Q: The target is a PTS EIIA type-4 domain-containing protein from Eubacteriales.

Target sequence: MVSILIIGHGNFATGALSATRLVAGAPENVYALDFPEGMSAEELKEAMQARLAAIETPEILVMADLAGGTPFRTAVELKMTMPEKQIRVVAGTSMPALMEAAFSSDSMDLAELTADVIQTGVEGFVDWDAQTADEEEPEFEDGL

Starting minibinder sequence: SEEERVRRAAEEYLEIHKEISDEIFELVKEIPEERELARKKLGPLKKFIRQIKEEAGEYTLDEAINMFNVVVYMLNKILRRARAARREWERRQ

Predicted starting complex, target first:
Amino acid sequence: MVSILIIGHGNFATGALSATRLVAGAPENVYALDFPEGMSAEELKEAMQARLAAIETPEILVMADLAGGTPFRTAVELKMTMPEKQIRVVAGTSMPALMEAAFSSDSMDLAELTADVIQTGVEGFVDWDAQTADEEEPEFEDGL
Amino acid sequence: SEEERVRRAAEEYLEIHKEISDEIFELVKEIPEERELARKKLGPLKKFIRQIKEEAGEYTLDEAINMFNVVVYMLNKILRRARAARREWERRQ
């Protein structure tokens, strides 16, 4: 089983977890850590290190809001200093990516899940107008 | 009862899951890496529907239907991938 740690600016992580609970139930292996206004980077690092240490599974996928932001960089830093954990860090987290992570975290190892989650997130964008331009009914996709 | 309606809905969505899964596996039966990927994505979705069925008293019908609609969305994404993989495999034969 892979555990999922959502991180991000403001209420991104707890907001994303809240949405996940409504659409995928209450997954026990999905956690959130916010980087709110007023928290320092050092305070974030301490909180994140404690959270990563408390997660009992050896495999952890950290899903950040933005690449290059303080949450993302902090996770990469901690990954390098916690060799007893297998940590992968991705960014650009969306609801499709997070749902795939939550549903497939028990059937895939960390490397497989990471690749699957990235692909799902990239494919999760939908442009309504582009779909209707293909002569398909707006309410239908292939496979419905 | 509302609980009984949730169970009945779960049974209907398990049948939808089976129908879509059968189509997916037919599409990718000759493509080992895609078959294994599909298996790993489809199994947890089935398990999720079964868990809602087993815990039907924990949900309103509206909550359950919303979760089942998300499962169908995910099933259709897997199906679209399987169709694309089949087309590419046939192109290379």

Every structure and every effect on binding discussed here is predicted by computation, not measured.

What comes of the first step, K77I with A84R in the binder's third helix?

A: Predicted affinity rises, and this design becomes the incumbent, the best so far and the basis for the next substitutions. Binder Lys77 only grazes target Glu123, whereas Ile77 rests against target Thr120. Binder Ala84 has no lasting contact, but Arg84 reaches Glu123 and forms a salt bridge. The pose also shifts: binder Tyr73 gains a hydrogen bond to the backbone of target Gly124, while binder Lys41 loses its salt bridge to target Glu100. Both the new packing and the new charge pair may help, but their shares cannot be separated.

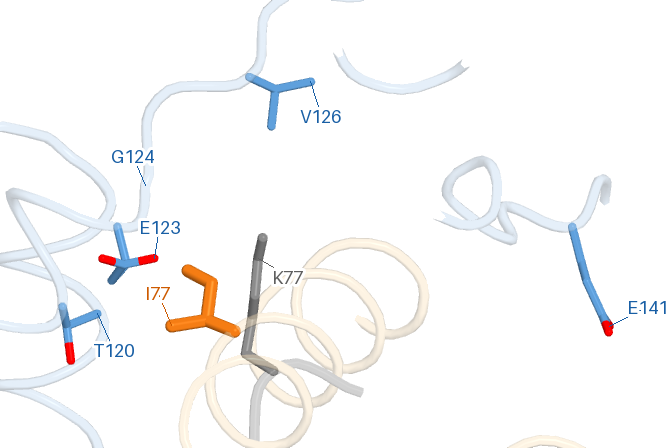
K77I is shown near target Thr120, Glu123 and Gly124, with the old side chain gray, the new one orange and target residues blue. The close-ups each come from a single predicted structure, whose polar contacts are dashed; only those that persist from model to model count as bonds in the text.

Q: What about L45V in helix 2, together with R84H?

A: The result is a large predicted loss. In the incumbent, Leu45 lies against target Phe103 and Arg84 pairs with target Glu123. Valine is shorter than leucine, and histidine is shorter than arginine and mostly uncharged, so both interactions could suffer. The variant cannot be placed reliably on the target, which leaves that explanation tentative.

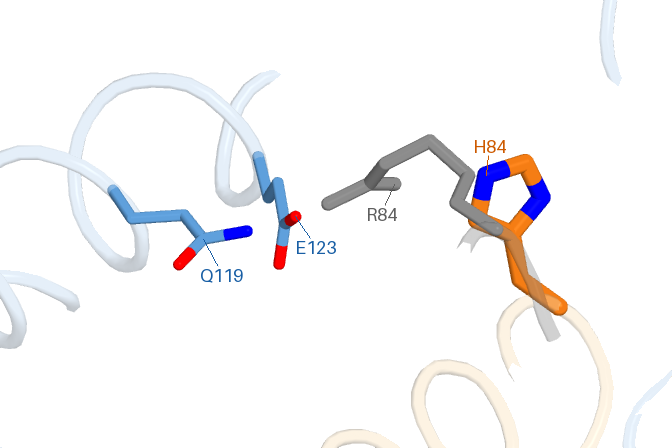
R84H is shown with target Gln119 and Glu123.

Q: How does F48T, in helix 2, fare alone?

A: Predicted affinity falls sharply. The ring of binder Phe48 spans target Ala24 and Phe103, while threonine touches only Phe103. A small, partly polar side chain probably cannot cover this hydrophobic patch.

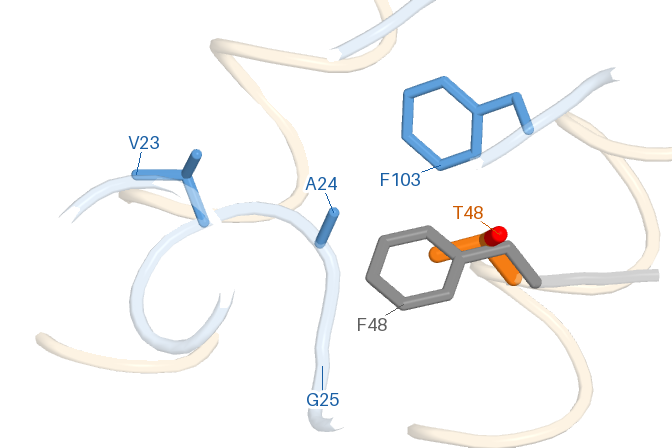
F48T appears beside target Val23, Ala24, Gly25 and Phe103.

Q: The next step pairs A9L in helix 1 with Y73W in helix 3. What happens?

A: The variant is inferior by the score. Binder position 9 has no steady contact with the target in either form. Trp73 still meets target Pro96 and Gly124, but lacks the hydrogen bond that tyrosine makes to the Gly124 backbone. That missing bond is a plausible cause, although A9L could contribute.

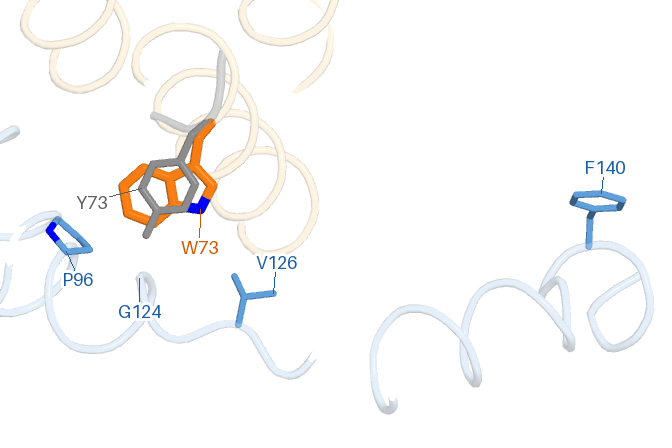
Y73W is drawn with target Pro96, Gly124, Val126 and Phe140.

Q: And K41P, in helix 2?

A: The modelled interface deteriorates badly. Binder Lys41 touches target Met108 and forms a salt bridge with target Asp116; proline keeps only the Met108 contact. Next door, binder Lys40 loses its backbone hydrogen bond with target Ser107 and its own contact with Met108. Proline has neither a charge nor a backbone amide hydrogen, so it may distort the helix as well as remove an ion pair.

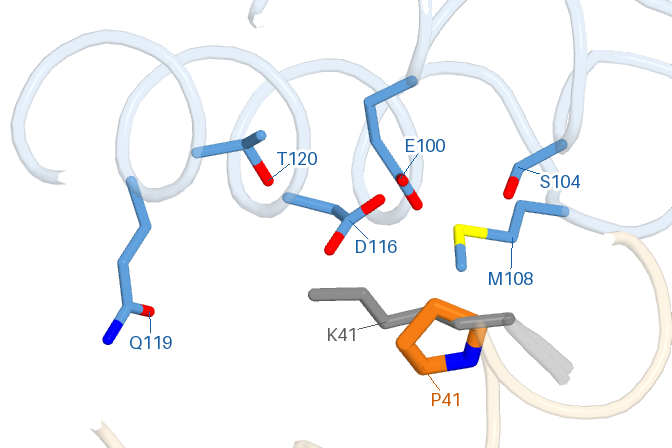
K41P is shown among target residues including Met108 and Asp116.

Q: What do K40E and K41D do together?

A: They bring a large predicted loss. The incumbent's Lys40 and Lys41 form salt bridges with target Glu112 and Asp116, respectively. Making both acidic would set negative charges against a negative patch, so repulsion is a likely reason. No dependable pose emerges to show the new contacts.

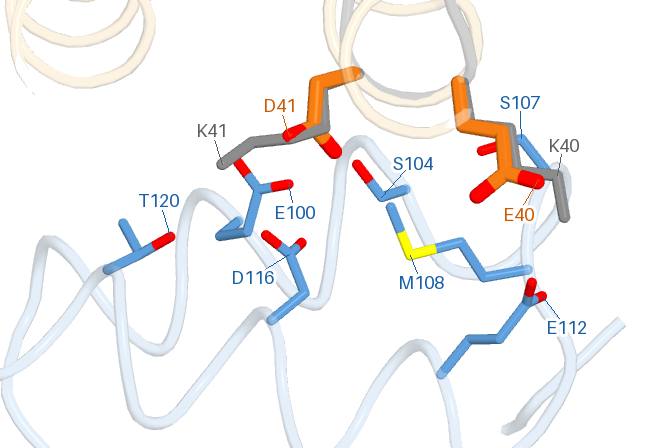
K40E and K41D are laid onto the earlier design's pose, near target Ser107, Met108, Glu112 and Asp116.

Q: How about K41R, combined with M67F in helix 3?

A: Predicted affinity falls. Binder Arg41 keeps the salt bridge to target Asp116, adds one to Glu100 and hydrogen bonds to Thr120, though it gives up Met108. Binder Phe67 touches target Ala24 as well as Val23, which methionine already reaches. The interface looks richer, so the contacts do not readily explain the loss, and neither substitution can be singled out.

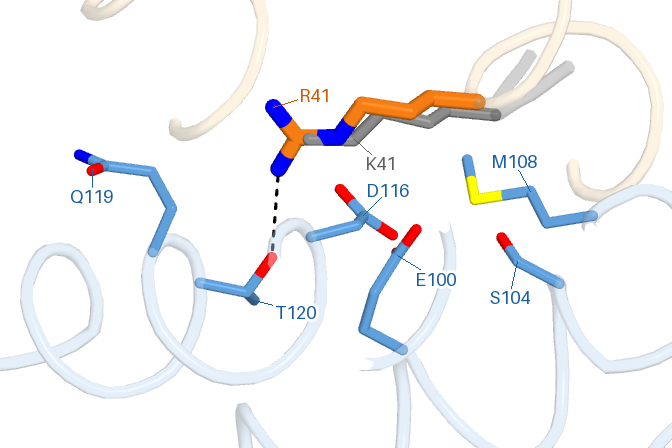
K41R appears with target Glu100, Met108, Asp116 and Thr120.

Q: What follows from R5K in helix 1 and I65L in helix 3?

A: Predicted affinity is essentially unchanged, and the incumbent stays. Neither binder position holds a steady contact with the target before or after, and both substitutions preserve the side chain's general character.

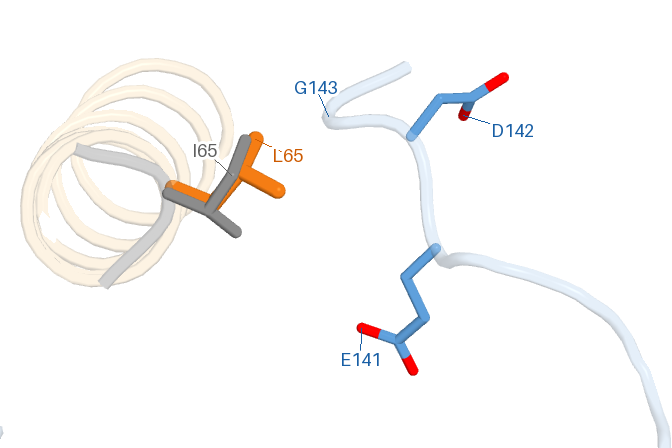
I65L is shown with target Glu141, Asp142 and Gly143.

Q: And R8S, in helix 1?

A: It is about level with the incumbent by the score and is not kept. Neither arginine nor serine engages the target consistently from this position, which may be why removing the charge matters so little.

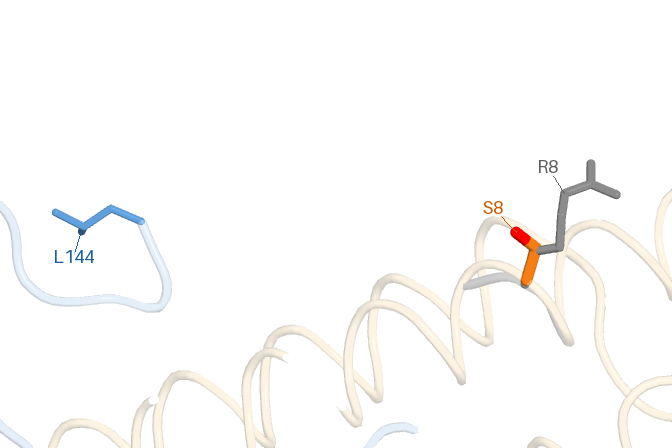
R8S is drawn with target Leu144.

Q: What is the effect of L61F with M74I, both in helix 3?

A: The modelled interface deteriorates. Binder Met74 nestles against target Met99 and Glu100, whereas isoleucine only brushes them and their neighbours. Binder Pro44 also loses its packing against target Phe103, and binder position 61 stays out of steady contact. The branched isoleucine may lack methionine's reach and flexibility, though this step does not isolate it.

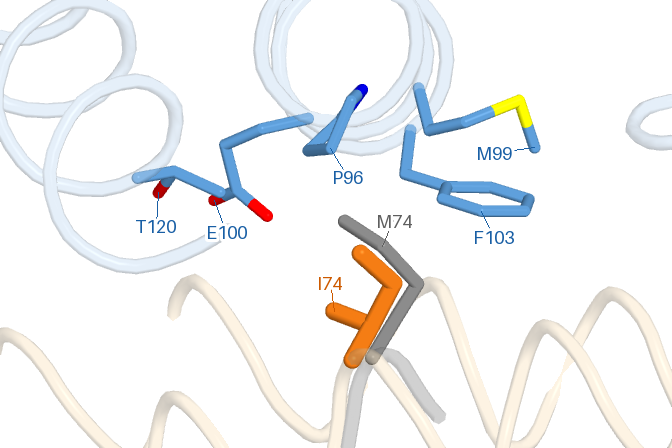
M74I is shown among target Pro96, Met99, Glu100, Phe103 and Thr120.

Q: Suppose I65L comes with Y13R, in helix 1?

A: There is no clear predicted gain or loss, so the incumbent stands. Neither the old nor the new residues make lasting contact with the target. Elsewhere, binder Val70 picks up a contact with target Met99, without evident benefit.

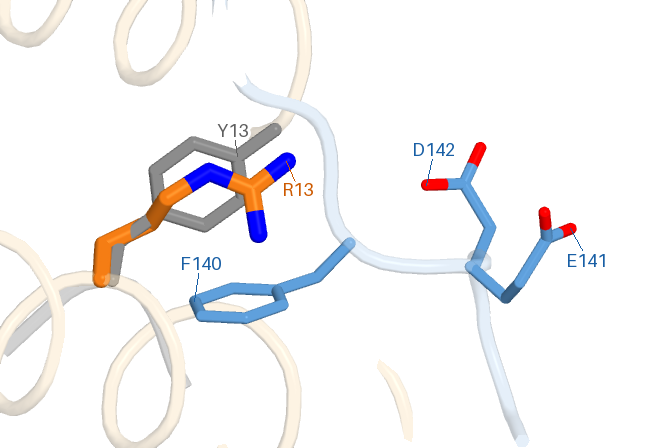
Y13R appears near target Phe140, Glu141 and Asp142.

Q: Back in helix 2, what does F48Q do?

A: It gives a predicted loss. Binder Gln48 still touches target Phe103, and it replaces the ring's packing against target Ala24 with a hydrogen bond to that residue's backbone. Taken with F48T, this suggests that the site prefers a broad hydrophobic side chain, and that a hydrogen bond does not make up for losing it.

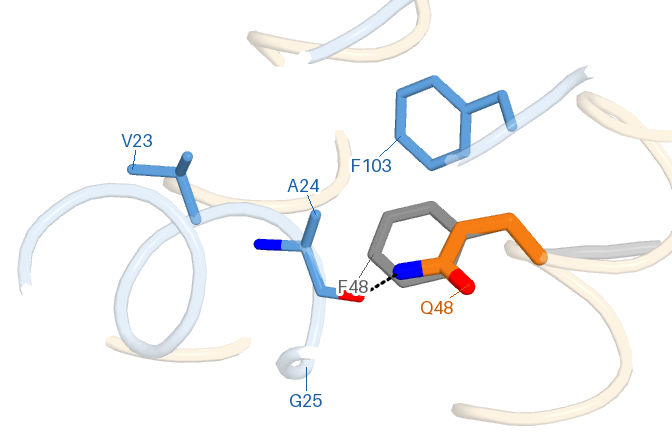
F48Q is shown beside target Val23, Ala24, Gly25 and Phe103.

Q: How do L61F and I65Q fare as a pair?

A: Predicted affinity holds about steady, and neither is carried forward. Both helix 3 positions remain without a stable target contact. Since L61F is tolerated here, M74I becomes the likelier cause of the earlier loss from L61F with M74I.

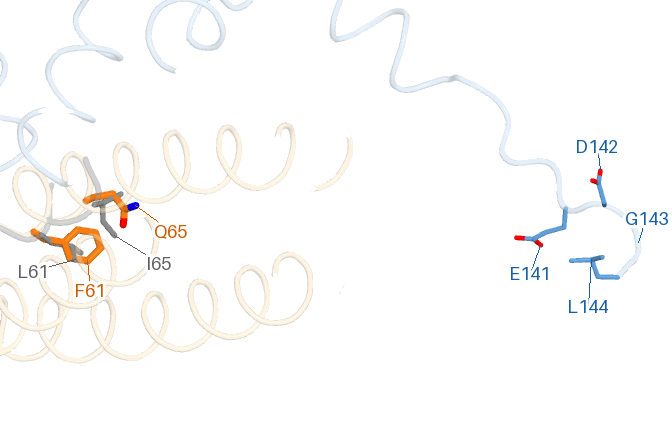
I65Q and L61F are drawn with target Glu141, Asp142, Gly143 and Leu144.

Q: What if F48Q is joined by R80E in helix 3?

A: That design is inferior to the incumbent by the score. Binder Gln48 retains target Phe103 but loses Ala24. Binder Arg80 hydrogen bonds to the backbone of target Glu123, whereas Glu80 finds no steady partner. An acid may be ill suited near Glu123, but F48Q alone already gives a predicted loss, so the cost of R80E is uncertain.

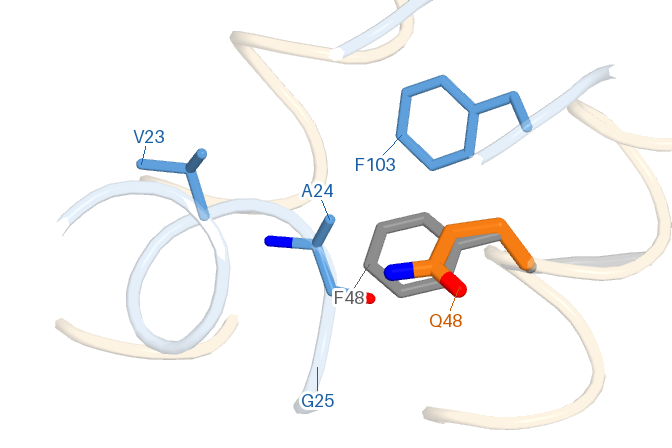
F48Q appears with target residues including Ala24 and Phe103.

Q: What about the neighbouring substitution R81L?

A: The modelled interface improves, and Leu81 joins Ile77 and Arg84 in a new incumbent. Binder Arg81 hydrogen bonds to target Gln119; leucine instead lies against both Gln119 and Glu123. Binder Ile77 also gains packing against target Glu123 and Gly124. Glutamine and glutamate have nonpolar stretches beneath their polar tips, and covering these may be worth more than the hydrogen bond.

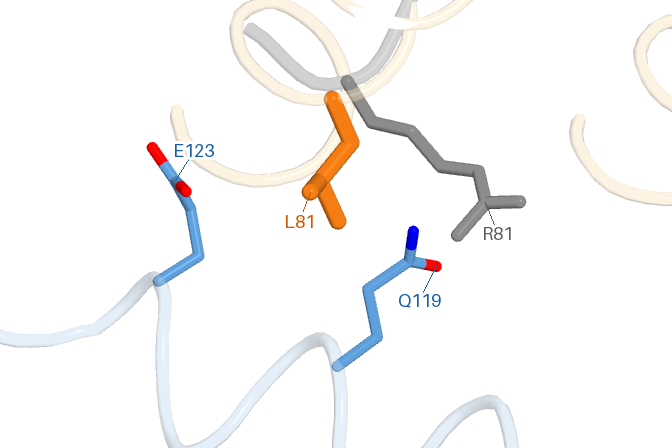
R81L is shown with target Gln119 and Glu123.

Q: And V70S, also in helix 3?

A: It is superior by the score and becomes the incumbent. Binder Val70 simply touches target Val23, while serine keeps that contact and adds a hydrogen bond to its backbone. Other packing grows too: binder Phe48 reaches target Gly25, binder Met67 reaches target Leu22, and binder Met74 regains target Phe103. The small hydroxyl side chain plausibly satisfies a backbone group while letting the surfaces settle closer.

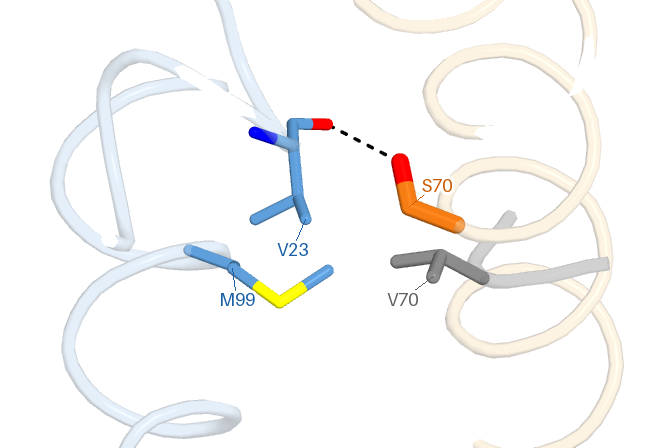
V70S is drawn beside target Val23 and Met99.

Q: How does P44E, in helix 2, turn out?

A: Predicted affinity falls, so proline stays. Binder Pro44 only skims target Phe103 and Ser107, whereas glutamate packs against both and hydrogen bonds to Ser107. However, the pose shifts, and binder Lys40 loses its backbone hydrogen bond with Ser107. The new contacts may come at the expense of a better overall fit.

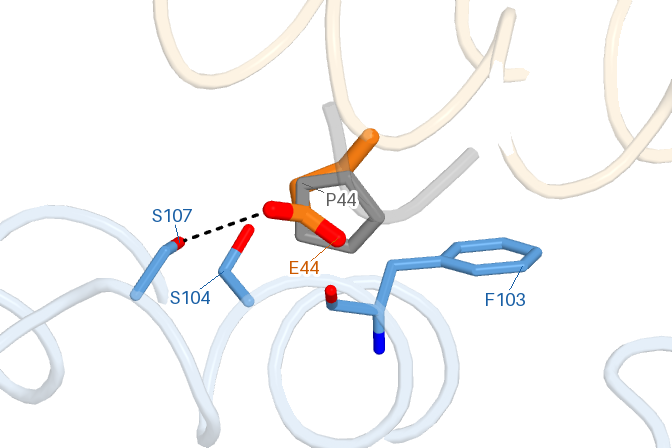
P44E appears with target Phe103, Ser104 and Ser107.

Q: What does F25Y do in helix 1?

A: Predicted affinity hardly moves, and the incumbent remains. Binder position 25 makes no steady target contact with either ring, so the added hydroxyl has no apparent partner across the interface.

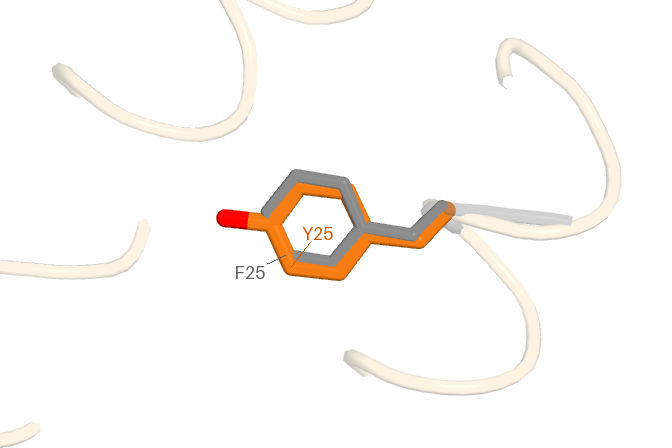
F25Y is shown with no target residue close enough to be drawn.

Q: And R87T, toward the end of helix 3?

A: It roughly ties with the incumbent by the score and is not adopted. Neither arginine nor threonine keeps a contact with the target from here.

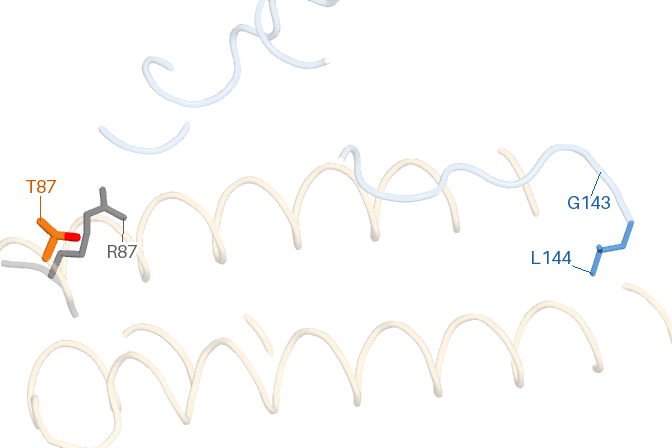
R87T is drawn with target Gly143 and Leu144.

Q: Which design is best overall?

A: It is the incumbent carrying V70S, K77I, R81L and A84R, all in helix 3. It shows a large predicted gain over the start, and its interface is modelled with confidence.

Final sequence: SEEERVRRAAEEYLEIHKEISDEIFELVKEIPEERELARKKLGPLKKFIRQIKEEAGEYTLDEAINMFNSVVYMLNIILRLARRARREWERRQ

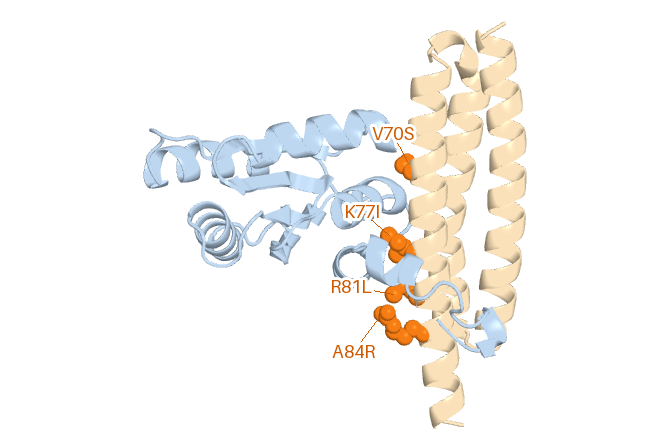
The whole final complex is shown with the target pale blue, the binder pale orange and side chains that differ from the start as orange spheres.

Q: What does this target want from a binder?

A: The predictions favor a hydrophobic centre flanked by positive charges, presented by binder helices 2 and 3. In the centre, binder Leu45, Phe48 and Met74 gather around target Phe103, while binder Met67 covers target Leu22 and Val23. Position 48 does better with its aromatic ring than with either polar replacement, and position 74 appears to suit a long, flexible side chain. At binder position 70, a small serine that bonds to the target Val23 backbone is favored over valine.

On one flank, the predictions favor binder lysines at 40 and 41, facing target Glu112 and Asp116. On the other, binder Tyr73 bonds to the target Gly124 backbone, binder Ile77 and Leu81 cover the target surface formed by Gln119, Thr120, Glu123 and Gly124, and binder Arg80 and Arg84 pair with Glu123. Within that group, only Leu81 has its benefit shown by a single substitution.

The predictions argue against acids at binder positions 40 and 41 together, proline at 41, glutamate at 44, and threonine or glutamine at 48. They also disfavor L45V with R84H, K41R with M67F and, as the likelier culprits in their pairs, Y73W and M74I. Substitutions confined to positions without steady target contact make little difference, and extra contacts alone do not ensure a predicted gain.